# Fitting a minibinder to an Enterocloster core-binding domain

How can a small protein cover exposed aromatic and aliphatic side chains while satisfying the charges and hydroxyls among them? This site on a core-binding (CB) domain-containing protein from Enterocloster poses that problem to a 91-residue minibinder. All structures and binding effects here are computed, and only experiments could confirm them.

Target: MIKEFVNYISSKEASDDTIKDYQLALNKIESDCNQDLNNISQDTLKEYIHRMKSAGLTLTTVKHRFYILLAYYKWAVASKYIDVNPVEGIMSEVDKWYAMA

Starting binder: GLTPEQRKADKQVNLRLEFFDYLRENLLDDFFEQGELKDPDETPEEFAARVAKKKAKFEARRAKMTPEQLAERKRQHDAYEAEFERRLAAV

This is the structural model for those sequences.
């Protein structure tokens, strides 16, 4: 589904660099979690924050990856590819989980 | 036509893309640690060189800044992010 999402955002006014960042981030997240984005649980995403912090990524970078995930999941739910947005309601918690990791 | 749900999601995606373009256009890219993401078209050697160059530039830039200047950049980023979140919530 990442290719379909990238096609969707490529029709918008965003710069090529931003579209590329979205594509790379989504592919990286799917690879790092070793799961299709549409099957990733909220608990897996919480653990992923810990892994990103341990890898040396700042809170700012972690939040930007989650903003990209939110864009993907909002599109996927609205397009009926998935029923539930796994990041629903957790953006406000990312700072907390990063601090606790 | 788009459903109301699809229209809302479309607006939210547009705002998130605008946010990233704004940070890039306004030279706030020091909030991005982009050295971790390899371009598929790069060789490993090209990737390592790009990461090292970006990291050195970022560190040199921060080393020239006073604590007051660093705090001001953080306030500017937080203010823009807060306004983006307000716009997103209003969708």
């Amino acid at each position: 589904m990442i290719k379909e999402f990238v096609n969707y955002i490529s029709s918008k006014e965003a710069s090529d660099d931003t579209i590329k960042d979205y594509q790379l981030a989504l592919n990286k997240i799917e690879s790092d979690c070793n799961q299709d984005l549409n099957n990733i649980s909220q608990d897996t995403l919480k653990e992923y924050i810990h892994r990103m912090k341990s890898a040396g990524l700042t809170l700012t970078t972690v939040k930007h990856r989650f903003y990209i995930l939110l864009a993907y999941y909002k599109w996927a739910v609205a397009s009926k590819y998935i029923d539930v947005n796994p990041v629903e309601g957790i953006m406000s918690e990312v700072d907390k989980w990063y601090a606790m990791a | 036509g788009l459903t109301p749900e699809q229209r809302k999601a479309d607006k939210q995606v547009n705002l998130r893309l605008e946010f990233f373009d704004y940070l890039r256009e306004n030279l706030l890219d020091d909030f991005f640690e982009q050295g971790e993401l390899k371009d598929p078209d790069e060789t490993p050697e090209e990737f390592a060189a790009r990461v090292a160059k970006k990291k050195a530039k970022f560190e040199a830039r921060r080393a020239k800044m006073t604590p007051e200047q660093l705090a001001e950049r953080k306030r500017q980023h937080d203010a823009y992010e807060a306004e983006f979140e307000r716009r997103l919530a209003a969708v």

Every mutation is in the binder, and each mutant is compared with the working design, the best so far.

## Helix 1 and the adjoining loop

Q: Binder Leu28 has no steady target contact. Is p.Leu28Ala tolerated without loss of affinity?

A: Yes, and predicted affinity even improves. Alanine makes no steady contact either, and binder Glu81 loses its salt bridge to target Lys63, so the contacts do not explain the gain. This mutant becomes the working design.

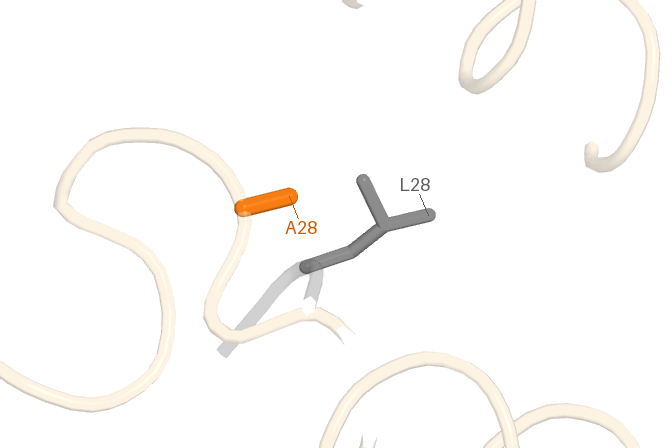
Close-up of p.Leu28Ala, old side chain gray and new orange, with no target residue (blue elsewhere) near enough to draw. Only one of the repeated predictions is pictured each time, with dashes for its possible hydrogen bonds; some don't hold up in repeat predictions, and the text doesn't count them.

Q: Binder Ala9 rests against target Lys74. Does p.Ala9Arg compromise binding?

A: Yes, predicted binding is severely compromised, and no reliable pose emerges. A long, positive side chain may fit poorly beside that lysine.

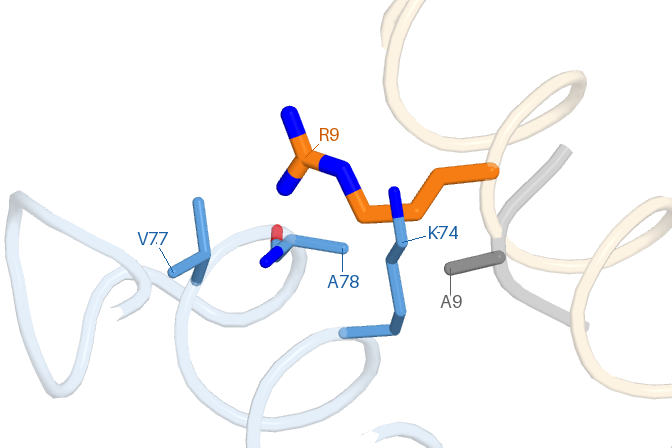
Mutation p.Ala9Arg with target Lys74, Val77 and Ala78.

Q: Binder Asp21 hydrogen-bonds to target Ser15, including its backbone, and Thr18. Up, down or flat: where does p.Asp21Leu take binding?

A: Far down, in the prediction. The binder cannot be placed with confidence, probably because leucine's side chain cannot accept those hydrogen bonds.

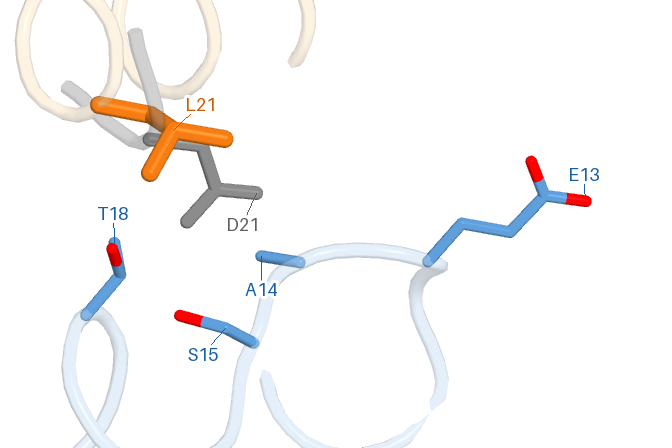
Mutation p.Asp21Leu with target Ser15 and Thr18.

Q: Binder Gln12 and Gln34 touch target Lys74 and Thr58, respectively. Are p.Gln12Arg and p.Gln34Glu tolerated together?

A: No, predicted affinity falls sharply, leaving the pose uncertain. Arginine might repel target Lys74, but neither mutation is tested alone.

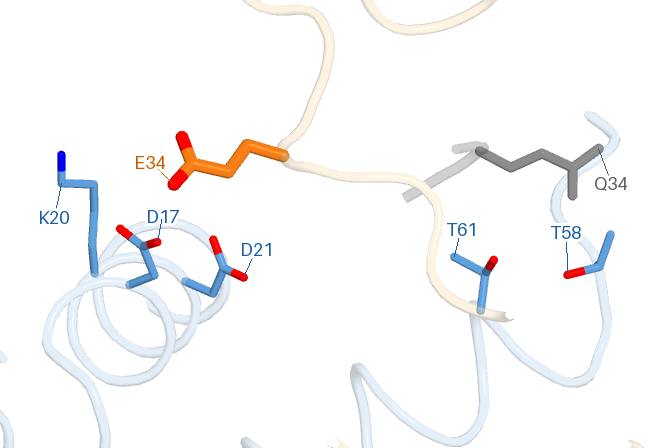
Mutation p.Gln34Glu with target Asp21, Thr58 and Thr61.

Q: Binder Leu17 nestles among target Ile9, Lys12, Ala14 and Tyr22. Does p.Leu17Met compromise binding?

A: Yes, modelled binding suffers greatly, with no dependable pose. Methionine is also hydrophobic, which suggests that this pocket prefers leucine's branched shape.

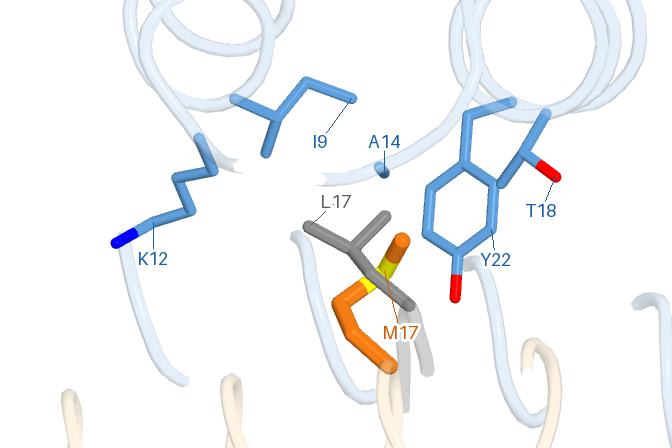
Mutation p.Leu17Met with target Ile9, Lys12, Ala14 and Tyr22.

Q: Binder Arg16 lies against target Leu70 and Ala71, and binder Gln34 against target Thr58. Is binding up, down or flat with p.Arg16Ser and p.Gln34Asn?

A: Up, by a large predicted margin. Ser16 hydrogen-bonds to target Tyr22 through backbone and side chain, while Asn34 grazes target Gly56 and Leu57. Binder Arg24 and Gly35 gain hydrogen bonds to target Asp17 and Arg65, respectively, and the salt bridge to target Lys63 returns. Serine may let the helix settle better, though the credit cannot be divided. Both mutations join the working design.

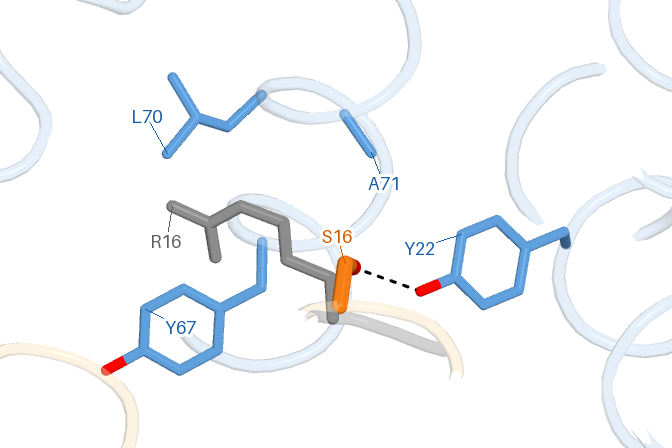
Mutation p.Arg16Ser with target Tyr22, Leu70 and Ala71.

## The loop and its flanking helices

Q: Binder loop residue Glu33 hydrogen-bonds to target Thr58 and Thr61. Is p.Glu33Pro tolerated?

A: Yes, with predicted affinity about unchanged. Proline keeps no steady contact, so those bonds seem dispensable. The working design retains Glu33.

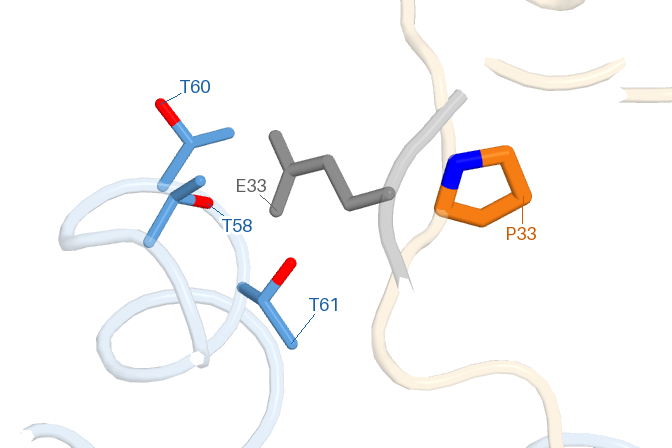
Mutation p.Glu33Pro with target Thr58, Thr60 and Thr61.

Q: Binder Lys38 brushes target Leu24, and His77 in binder helix 3 hydrogen-bonds to target His64. Do p.Lys38Glu and p.His77Tyr compromise binding?

A: No, computed binding stays about level. Both replacements preserve the old contacts, which may explain the tolerance. Added contacts with target Tyr22, Thr58 and His64 bring no clear benefit, and neither mutation is kept.

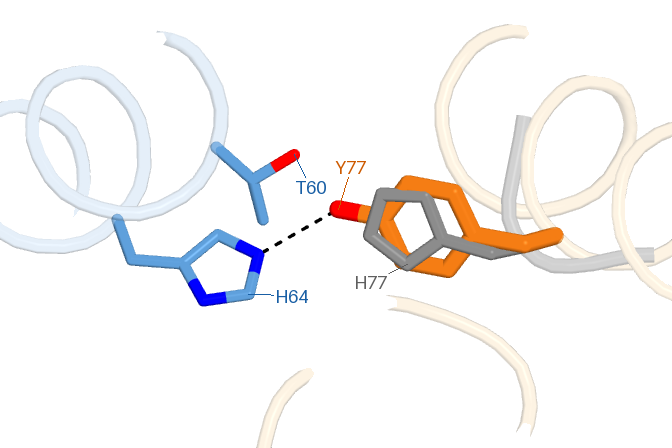
Mutation p.His77Tyr with target Thr60 and His64.

Q: Binder Val13 sits among target Tyr8, Lys12 and Ala71, and binder Asp39 salt-bridges target Lys20. Up, down or flat for p.Val13Tyr with p.Asp39Asn?

A: Predicted binding goes steeply down, without a trustworthy pose. Tyrosine may overfill the pocket, and asparagine lacks the bridging charge; either could be responsible.

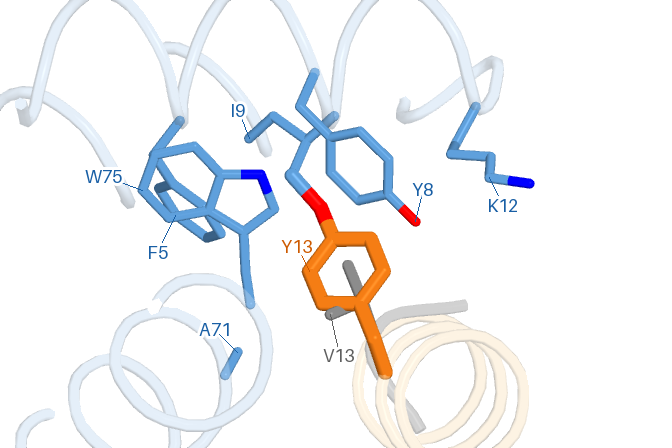
Mutation p.Val13Tyr with target Tyr8, Lys12 and Ala71.

Q: Binder loop residue Phe31 has no steady target contact in the working design. Is p.Phe31Leu tolerated?

A: No, much predicted affinity is lost, and the pose becomes unreliable. Target contacts offer no explanation; perhaps the ring supports the loop's shape.

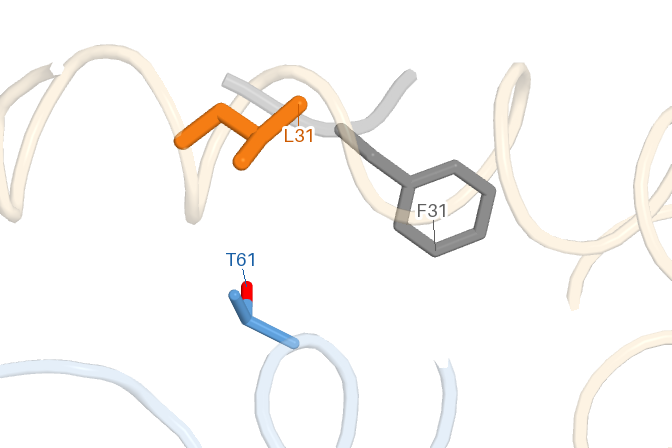
Mutation p.Phe31Leu with target Thr61.

## Around target Tyr67 and Lys74

Q: In binder helix 3, Phe84 presses on target Tyr67 and Leu88 skims target Leu70. Do p.Phe84Lys and p.Leu88Val compromise binding?

A: Yes, the predicted loss is large. The pose shifts, with Lys84 hydrogen-bonding to target His64 and Val88 meeting target Tyr67. Binder Phe19 and Phe20 lose their respective packing against target Tyr67 and His64. Removing the ring may unsettle an aromatic cluster, although valine could contribute.

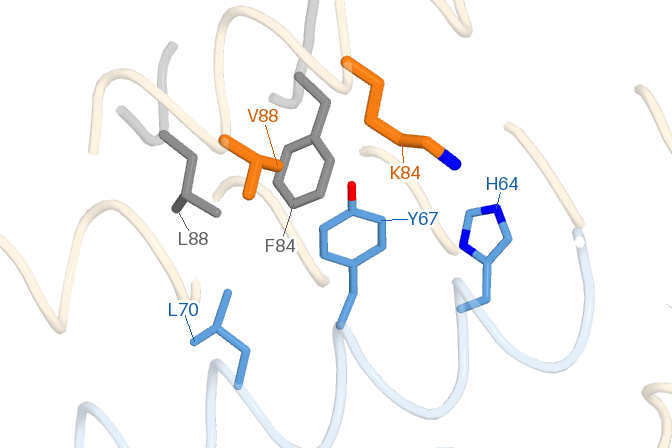
Mutations p.Phe84Lys and p.Leu88Val with target His64, Tyr67 and Leu70.

Q: Binder Gln12 leans on target Lys74. Is binding up, down or flat with p.Gln12Asn?

A: Essentially flat, as modelled. The shorter amide still reaches the lysine, which apparently suffices. Binder Val13 picks up target Phe5, while binder Leu17 releases target Ile9. Gln12 stays.

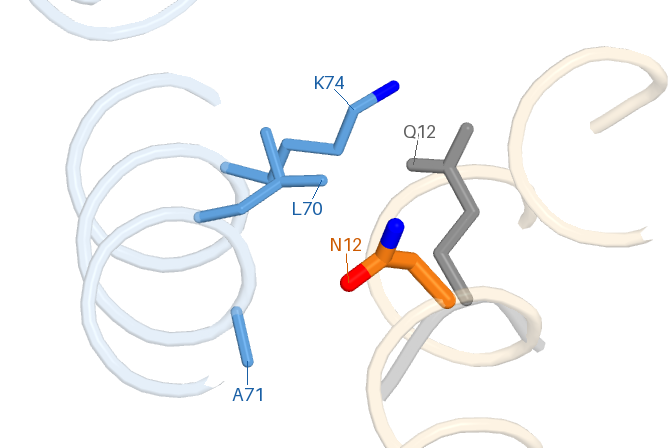
Mutation p.Gln12Asn with target Leu70, Ala71 and Lys74.

Q: Binder Ala9 contacts target Lys74, and binder Pro40 just reaches target Leu24. Are p.Ala9Tyr and p.Pro40Ile tolerated?

A: No, predicted affinity drops. Tyr9 spreads over target Tyr8, Lys74, Trp75 and Ala78, but binder Gln6 loses that alanine and Ile40 has no steady contact. Bulk at position 9 or a loosened loop may outweigh the extra packing.

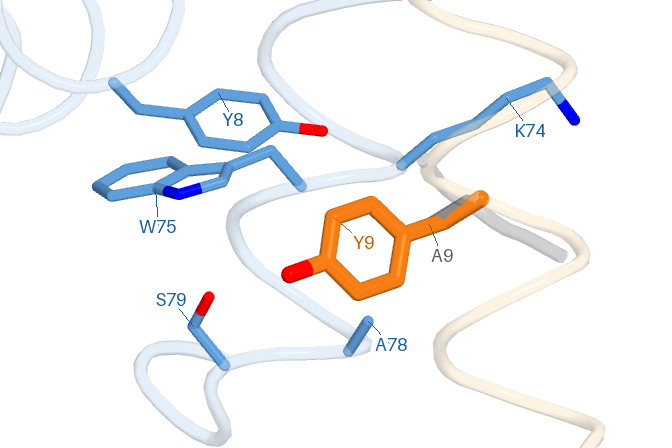
Mutation p.Ala9Tyr with target Tyr8, Lys74, Trp75 and Ala78.

Q: Binder Asn34 grazes target Gly56 and Leu57; binder Glu81 salt-bridges target Lys63 and hydrogen-bonds to target Tyr67. Do p.Asn34Gln and p.Glu81Ile compromise binding?

A: Yes, modelled binding weakens. Gln34 regains target Thr58, while Ile81 scarcely reaches target Lys63 and His64. Losing the carboxylate is a plausible cause, but it is not isolated, and other contacts also rearrange.

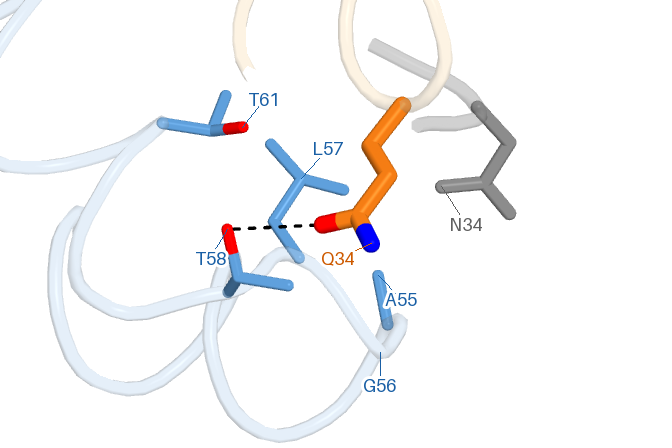
Mutation p.Asn34Gln with target Gly56, Leu57 and Thr58.

## Around target Tyr22 and Leu24

Q: Binder loop residue Leu37 fits against target Leu24, Ala25, Lys28 and Arg65. Up, down or flat for p.Leu37Glu?

A: Predicted binding is far down. Glu37 still touches target Leu24 and salt-bridges target Arg65, but the pose shifts, helix 1 sheds contacts, and binder Glu36 approaches the like-charged target Asp21. An ion pair seems a poor substitute for this hydrophobic packing.

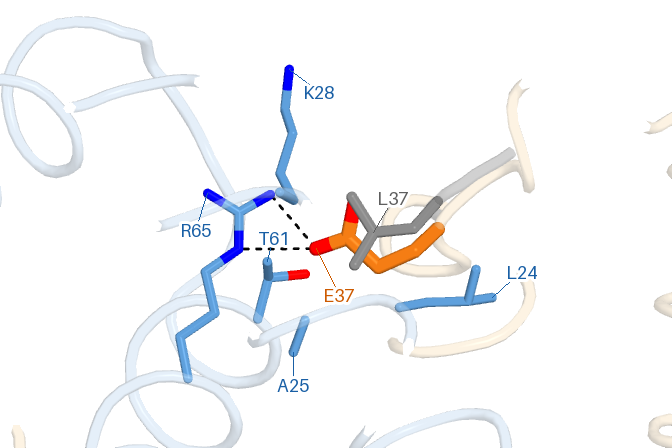
Mutation p.Leu37Glu with target Leu24, Ala25, Lys28 and Arg65.

Q: Binder Ser16 bonds to target Tyr22, and binder Glu81 to target Lys63 and Tyr67. Are p.Ser16Thr and p.Glu81Asp tolerated?

A: No, computed affinity declines. Thr16 keeps serine's bonds and adds target Ala71, while Asp81 trades glutamate's partners for a hydrogen bond to target His64. Aspartate's shorter reach may matter, though threonine could share the blame.

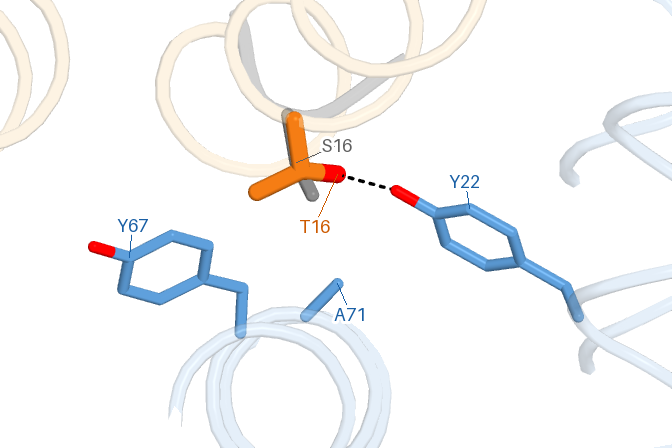
Mutation p.Ser16Thr with target Tyr22, Tyr67 and Ala71.

Q: Binder Leu37 covers the patch around target Leu24, and binder Glu85 packs against and hydrogen-bonds to target Tyr67. Do p.Leu37Ala and p.Glu85Asp compromise binding?

A: Yes, weaker binding is expected. Asp85 preserves its contacts, but Ala37 retains only target Lys28. Binder Phe19 leaves target Tyr67, and binder Asp39 loses its salt bridge. Reduced loop packing is the likelier cause, though unproven in this pair.

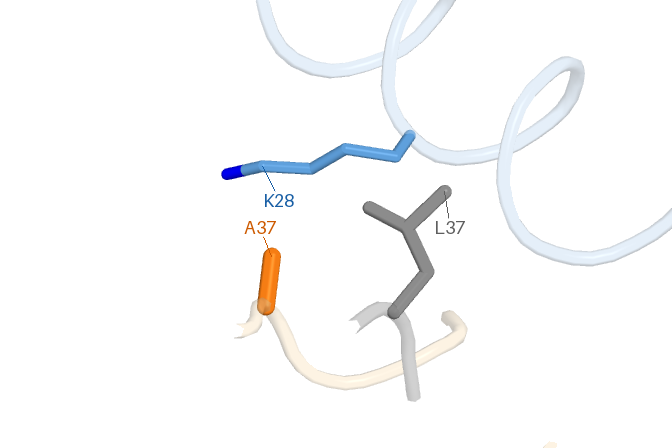
Mutation p.Leu37Ala with target Lys28.

Q: Binder Glu5 and Pro40 lightly touch target Ala78 and Leu24, respectively. Up, down or flat for p.Glu5Pro with p.Pro40Lys?

A: Sharply down in the prediction, with no convincing pose. Such faint contacts explain little; adding proline to helix 1 or removing it from the loop might disturb the backbone.

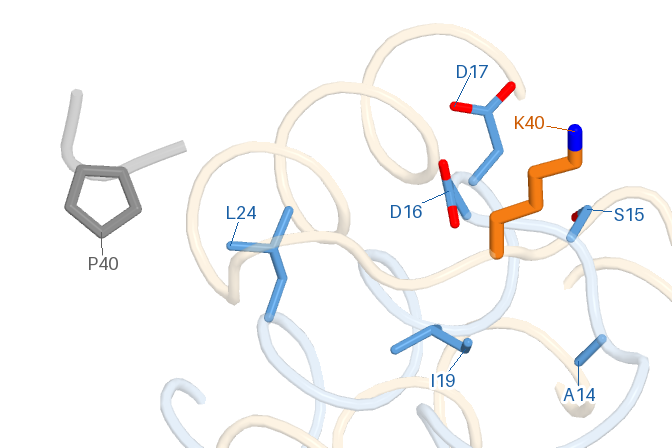
Mutation p.Pro40Lys with target Asp16, Asp17 and Leu24.

## The whole interface

The best design carries p.Arg16Ser, p.Leu28Ala and p.Gln34Asn. Its interface is confidently modelled, and it is predicted to bind far better than the starting binder.

Final binder: GLTPEQRKADKQVNLSLEFFDYLRENLADDFFENGELKDPDETPEEFAARVAKKKAKFEARRAKMTPEQLAERKRQHDAYEAEFERRLAAV

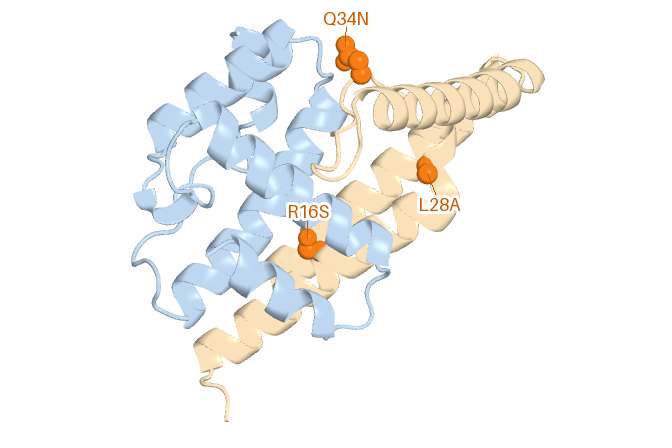
The final complex, target pale blue and binder pale orange, with side chains changed from the start as orange spheres.

The predictions favor closely fitted hydrophobic side chains on the binder: Leu17 beside target Tyr22, Leu37 on the patch around target Leu24 and, judging from paired mutations, Val13 and Phe84. Binder Phe19 and Phe20, never varied, complete the aromatic cluster around target Tyr67.

The favored polar binder residues are Asp21 at target Ser15 and Thr18 and, less certainly, a small Ser16 at target Tyr22 and a full-length Glu81 reaching target Lys63. Binder Ala28 and Phe31 are preferred despite lacking steady contacts, while positions 12, 33, 38 and 77 accept some substitutions.

The predictions argue against removing the carboxylate at binder position 21, putting one at 37, or assuming that conservative swaps at 17 and 31 are harmless. More tentatively, they discourage bulk at 9 and 13 and replacing Pro40.